Interviewer: How does a binder grip a surface where greasy leucines on a helix lie beside charged side chains and exposed backbone? That is the problem at this site on the Clostridium UPF0102 protein BD821_101373, and our binder is a nanobody.

The target sequence is: MRSQKKALGYHGESLALNHLLLQGYDIIETNFLCKLGEIDIIARDDKYICFIEVKTRYGSHVCTALESITYSKTQKIKRVAKFYIQQNNLHKNFFRFDAIEILLNQYSTPKINLIKDAFRL

The starting nanobody is: EVQLVESGGGVVQPGGSLRLSCAASGFTLSDYILYWYRQAAGIERELIAAISKSGLKAYVDSVKGRFTISRDNSENTMYLQMNSLRAEDTGLYYCATKRYGSREPAGKYWGQGTLVTVSS

Modelled complex:
Amino acid sequence: MRSQKKALGYHGESLALNHLLLQGYDIIETNFLCKLGEIDIIARDDKYICFIEVKTRYGSHVCTALESITYSKTQKIKRVAKFYIQQNNLHKNFFRFDAIEILLNQYSTPKINLIKDAFRL
Amino acid sequence: EVQLVESGGGVVQPGGSLRLSCAASGFTLSDYILYWYRQAAGIERELIAAISKSGLKAYVDSVKGRFTISRDNSENTMYLQMNSLRAEDTGLYYCATKRYGSREPAGKYWGQGTLVTVSS
Repeated sequence: MRSQKKALGYHGESLALNHLLLQGYDIIETNFLCKLGEIDIIARDDKYICFIEVKTRYGSHVCTALESITYSKTQKIKRVAKFYIQQNNLHKNFFRFDAIEILLNQYSTPKINLIKDAFRL
Repeated sequence: EVQLVESGGGVVQPGGSLRLSCAASGFTLSDYILYWYRQAAGIERELIAAISKSGLKAYVDSVKGRFTISRDNSENTMYLQMNSLRAEDTGLYYCATKRYGSREPAGKYWGQGTLVTVSS
């Protein structure tokens, strides 16, 4: 179970990075970790520095990435993002929170849904 | 003068291999995201591979596992290794760049491309 969850998360993050690069994002950092929590991917899309949550699901009955991101989770991501902004002196930039839903299926290629501006500060 | 020059195309049989090169002059690739595009007759250019400044690689599904993008910053060149070529890979191949952090789209300048023909 533990190795299966880790393998699924790693596969999902790899698919997300592949998709973001193909969409023209500049990847700044992956798996940013601090005492407040973590952010899966930090990247630039046009003028925005984007904090990106990756959600990997298996099966057809999974809700969308936006629907699965709880208020508590969004508050945690916001706190980590604020710490990152302060640490790197990015206060004069534009920011956005994005989500990527990756739906894995046994019989088909992964379905990837990128949701720009998934929630707000 | 800013210039990107593609080379290495040719005629190969299905299942064959080619290595494309993209040499940059007038600027240094190290701060850029690098891309390969291809264009089949009558179709718009399509992005097929990307490599980030830090070396992260991305591919569209149709070439993943067969093509490998790479960069050599010391030679100011990027490459596309194409293996297990198929007839549908036939087309003009273009390289493109986007400066890290820039709002400008990739492919501000297009060269002539390099032709890859896969036929028996």

Designer: It has to cover the nonpolar patch while giving polar groups partners to replace the water they lose. Every structure and every gain or loss in binding here is computed, with no measurement to confirm it. Numbering runs sequentially along each chain, without an antibody scheme.

Interviewer: What does serine in place of Tyr59, in the binder's CDR2 loop, do?

Designer: It leaves the nanobody about as likely to bind, by the model. Neither version can be placed reliably on the target, so there are no contacts to compare. The start remains our working design.

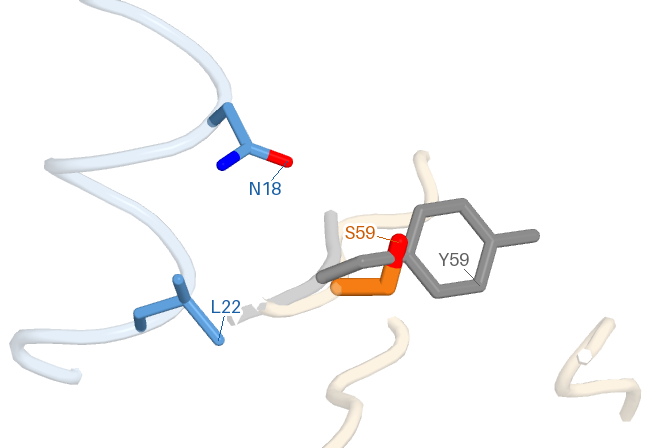
Serine in place of Tyr59 near target Asn18 and Leu22, with the old side chain gray, the new one orange and target residues blue. Each close-up shows one of several predicted models, with close polar atoms joined by dashes; some don't hold up in repeat predictions, and the text doesn't count them.

Interviewer: And arginine in place of Lys53, also in CDR2?

Designer: That candidate is a better predicted binder and becomes the working design. The nanobody now has a credible placement, yet the arginine, positive like the lysine, holds no consistent contact with the target, so direct contacts don't explain the gain.

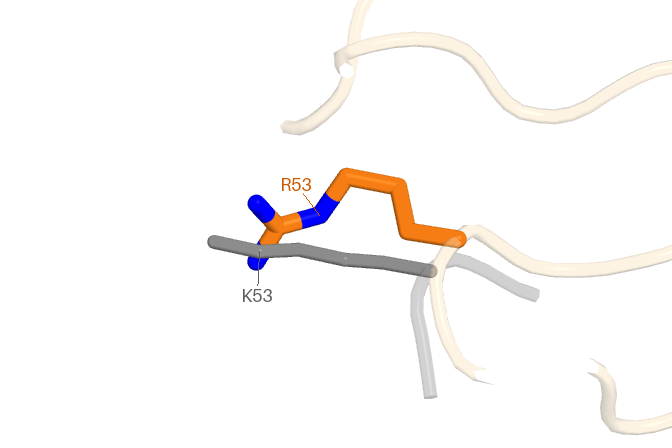
Arginine in place of Lys53, with no target residue close enough to draw.

Interviewer: What about leucine in place of Lys98, in CDR3?

Designer: The model makes it less likely to bind. Lys98 donates a hydrogen bond to the backbone of target Gly24, which a leucine side chain cannot do. That may be why the placement becomes uncertain. Lysine stays.

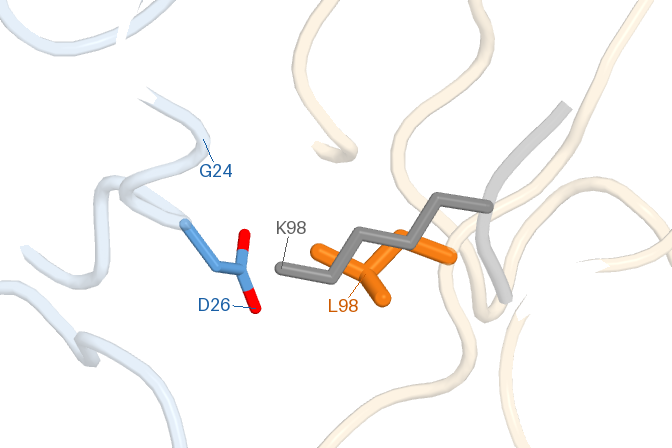
Leucine in place of Lys98, beside target Gly24 and Asp26.

Interviewer: In CDR1, how does lysine in place of Ile33 fare?

Designer: It is about as good a predicted binder, so isoleucine stays. Both rest against target Asp26, and lysine adds a salt bridge to it and a hydrogen bond to the target's Gly24 backbone. But binder Lys98 loses its own bond to Gly24, and binder Ala50 leaves target Leu21, so gains and losses may cancel.

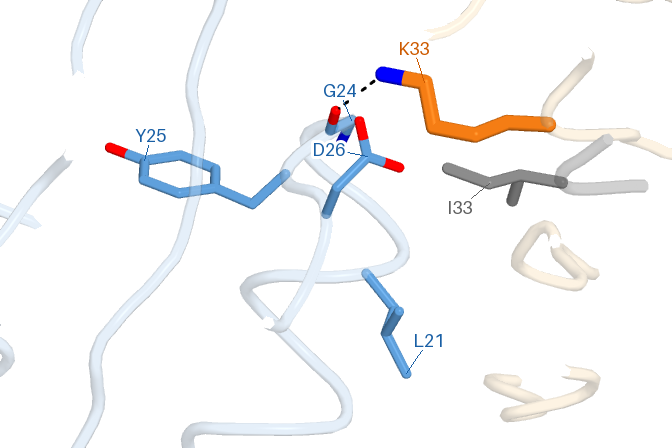
Lysine in place of Ile33, with target Leu21, Gly24, Tyr25 and Asp26.

Interviewer: And methionine in place of Ile33?

Designer: This one is more likely to bind, by the model, and is carried forward. The flexible, unbranched side chain lies against target Gly24 as well as Asp26. In CDR3, Tyr100 now touches and hydrogen-bonds to target Arg44, and the Arg103 backbone bonds to target Asp46. These gains seem to outweigh losing binder Ala50's contact with target Leu21 and binder Gly101's backbone bond to Asp26.

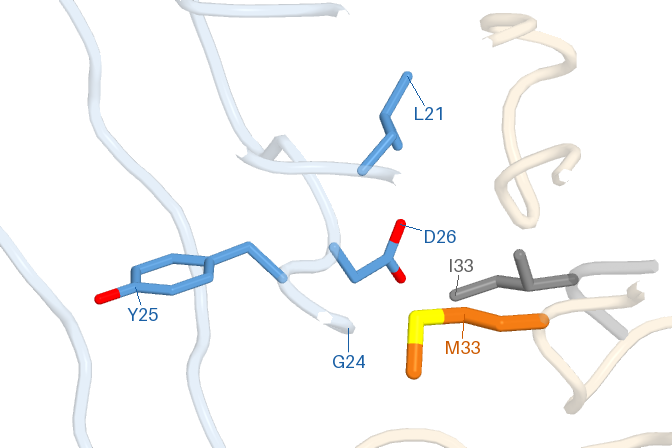
Methionine in place of Ile33, with target Leu21, Gly24, Tyr25 and Asp26.

Interviewer: What happens with isoleucine in place of Leu29, in CDR1?

Designer: The candidate is neither a better nor a poorer predicted binder. Neither isomer keeps in contact with the target, and leucine is retained.

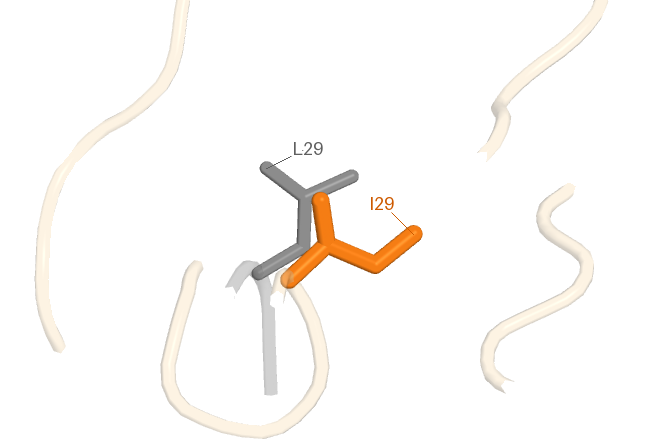
Isoleucine in place of Leu29, with no target residue in drawing range.

Interviewer: Suppose we have asparagine in place of Met33.

Designer: By the model, binding is about equally likely. Asparagine trades methionine's packing for a hydrogen bond to target Asp26, and the binder's Gly101 backbone bonds there again. Meanwhile, binder Tyr100 lets go of target Arg44, and binder Arg103 loses its bond to target Asp46. It looks like an even exchange, and methionine stays.

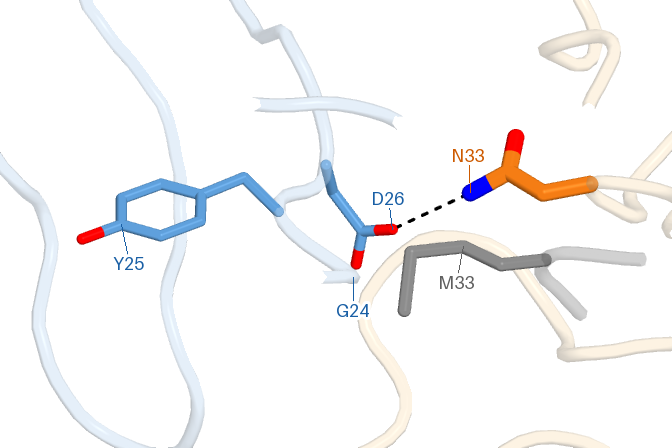
Asparagine in place of Met33, beside target Gly24, Tyr25 and Asp26.

Interviewer: How about isoleucine in place of Lys57, in CDR2?

Designer: That gives a poorer predicted binder, so lysine is kept. Either residue only grazes target Asn18 and Leu21. The backbone bond from binder Arg103 to target Asp46 disappears, suggesting an indirect cost.

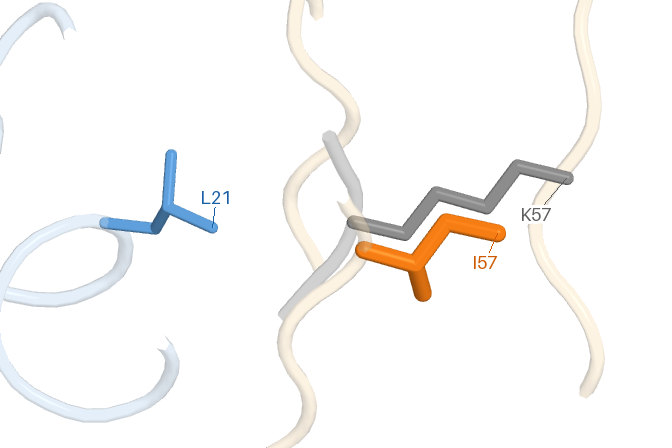
Isoleucine in place of Lys57, near target Leu21.

Interviewer: What does glutamate in place of Lys108 do in CDR3?

Designer: It makes a better predicted binder, which becomes the working design. Neither residue has a lasting target contact, but the loop's other contacts rearrange. Binder Tyr100 swaps its hydrogen bond to target Arg44 for one to the Gly24 backbone, and settles against target Asp45 and Asp46, while binder Arg103 releases Asp46. The charge reversal may act by changing how CDR3 sits.

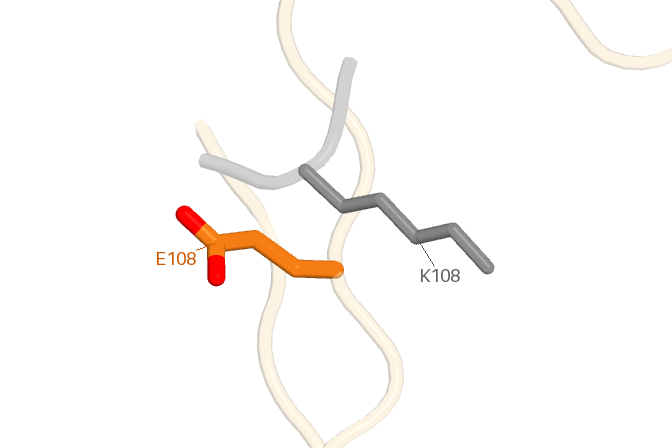
Glutamate in place of Lys108, with the old binder laid onto the new pose and no target residue near enough to draw.

Interviewer: On this background, what about isoleucine in place of Leu29?

Designer: Now it is far less likely to bind, by the model, and is dropped. The position still has no steady partner, but the nanobody shifts, and its Tyr100 loses target Gly24, Asp45 and Asp46. Branching nearer the backbone may disturb internal packing that this arrangement needs and the earlier one did not.

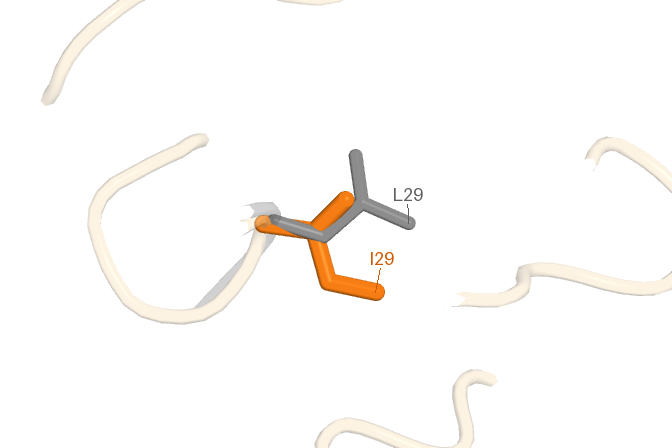
Isoleucine in place of Leu29, with the old binder overlaid on the new pose and no target residue within drawing range.

Interviewer: And valine in place of Ala58, in CDR2?

Designer: The result is a much poorer predicted binder. Alanine's methyl group nestles against Asn18, Leu21 and Leu22 on the target helix, whereas with valine no dependable placement emerges. There is probably too little room for a branched side chain, so alanine stays.

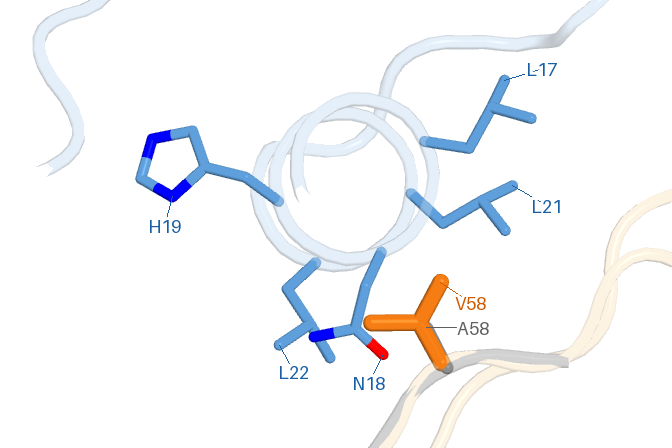
Valine in place of Ala58, laid onto the earlier pose beside target Leu17, Asn18, His19, Leu21 and Leu22.

Interviewer: What comes of lysine in place of Tyr100, in CDR3?

Designer: Binding becomes far less likely, by the model. Tyrosine bonds to the target's Gly24 backbone and lies against its Asp26, Arg44, Asp45 and Asp46. Lysine holds none of these despite the nearby acids, so positive charge apparently cannot replace the ring's fit. Tyrosine remains.

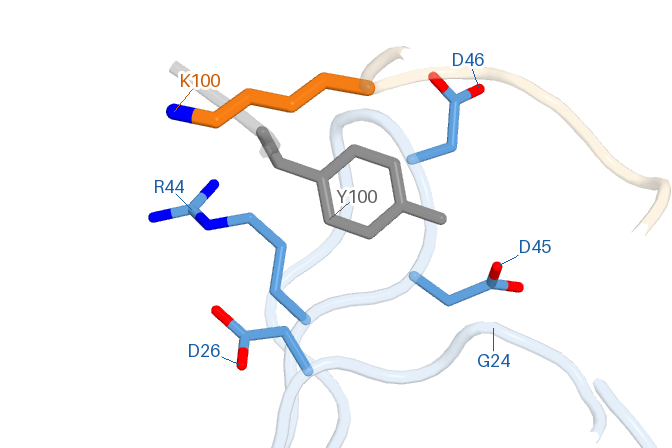
Lysine in place of Tyr100, with target Gly24, Asp26, Arg44, Asp45 and Asp46.

Interviewer: And glutamine in place of Tyr100?

Designer: It too is a far poorer predicted binder and is set aside. Glutamine touches only target Arg44, and the nanobody shifts. An amide can form hydrogen bonds, but presumably lacks the breadth to span this patch.

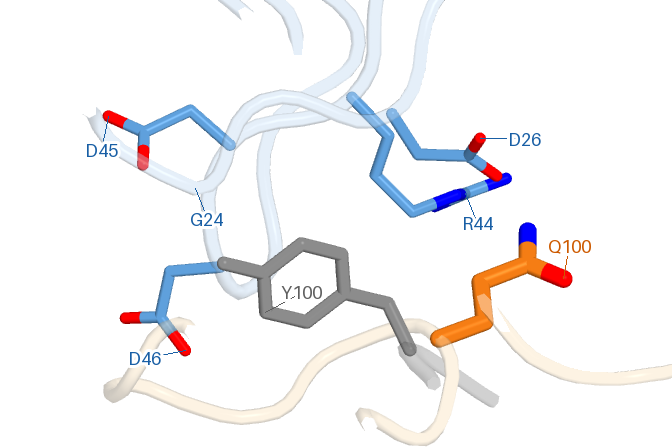
Glutamine in place of Tyr100, with target Gly24, Asp26, Arg44, Asp45 and Asp46.

Interviewer: What about tyrosine in place of Met33?

Designer: By the model, that candidate is much less likely to bind. Methionine here touches just target Asp26, while tyrosine also reaches target Leu21 and Tyr25 and bonds to the backbones of Tyr25 and Ile27. Yet binder Tyr100 loses its bond to target Gly24. The new ring may unsettle CDR3, though the contacts don't fully explain so large a drop. We keep methionine.

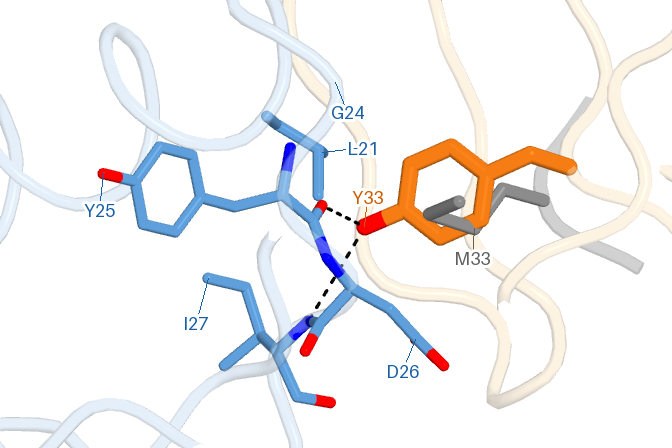
Tyrosine in place of Met33, with target Leu21, Gly24, Tyr25, Asp26 and Ile27.

Interviewer: How does asparagine in place of Tyr100 compare?

Designer: It is a poorer predicted binder than the working design, so tyrosine stays. Only the contact with target Arg44 survives, again pointing to the ring's reach. The contacts don't say why it costs less than glutamine.

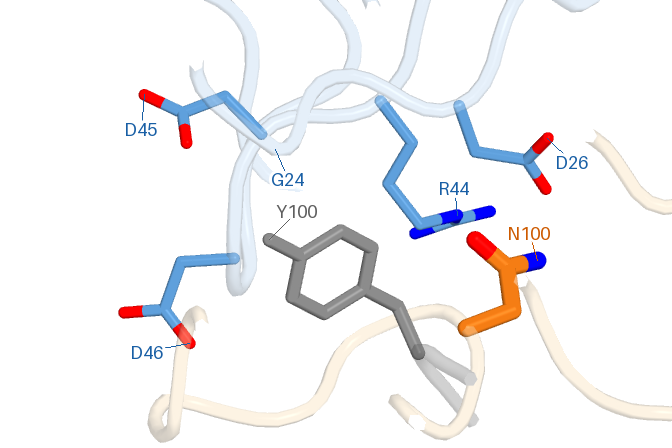
Asparagine in place of Tyr100, with target Gly24, Asp26, Arg44, Asp45 and Asp46.

Interviewer: And leucine in place of Tyr59?

Designer: The model finds it far less likely to bind, and it is not kept. Tyr59 hydrogen-bonds through its backbone to target Asn18, whereas leucine merely brushes that residue and the nanobody docks differently. Leucine has the same backbone, so the ring may help position this stretch. Serine's earlier neutrality came in a design with no settled placement to lose.

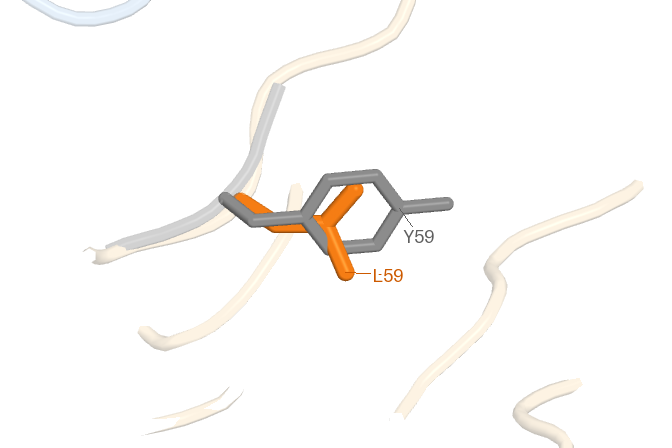
Leucine in place of Tyr59, with the old binder laid onto the new pose and no target residue close enough to show.

Interviewer: What does leucine in place of Met33 give?

Designer: A much poorer predicted binder, leaving the working design unchanged. Leucine meets target Ile27 instead of Asp26, the nanobody shifts, and its Tyr100 loses target Asp45. Both side chains are nonpolar and similar in size, so shape probably matters.

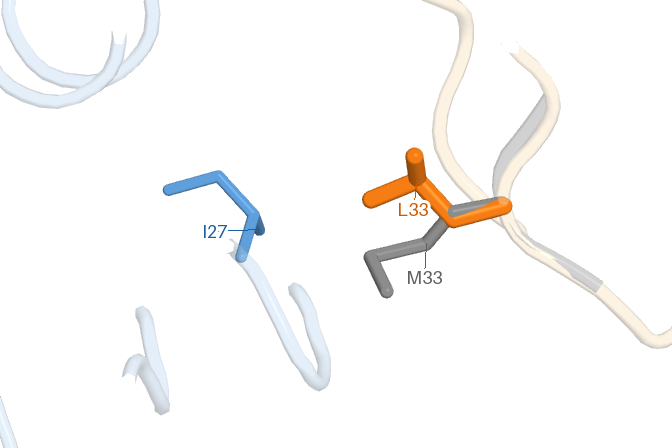
Leucine in place of Met33 near target Ile27, with the old binder laid onto the new pose.

Interviewer: Which candidate ranks highest overall?

Designer: The one combining Met33, Arg53 and Glu108. It is a far better predicted binder than the start, though confidence in its interface is only moderate.

Its sequence is: EVQLVESGGGVVQPGGSLRLSCAASGFTLSDYMLYWYRQAAGIERELIAAISRSGLKAYVDSVKGRFTISRDNSENTMYLQMNSLRAEDTGLYYCATKRYGSREPAGEYWGQGTLVTVSS

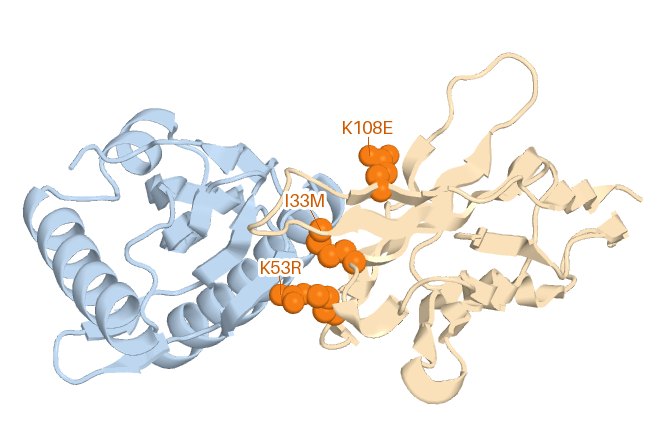
The whole final complex, with the target pale blue, the binder pale orange and side chains that differ from the start as orange spheres.

Interviewer: So what does this target want from a binder?

Designer: Along the target helix, the predictions favor close nonpolar cover: binder Ala50 on Leu21, framework Leu47 on Leu22, and a small Ala58 against both, with the Tyr59 backbone bonding to target Asn18. On the neighboring strand, binder Leu56 covers Ile27, while target Asp26 takes a flexible Met33 and, in this design, a salt bridge from Arg53. Binder position 100 favors tyrosine, spanning the target's charged patch and bonding to its Gly24 backbone.

The predictions also favor keeping the binder's Leu29, Lys57, Lys98 and Glu108, although they make little direct contact in this complex. They disfavor extra bulk at 58, leucine at 59, leucine or tyrosine at 33, and lysine or an amide at 100. An added contact has to be weighed against what it displaces, especially around the binder's Tyr100.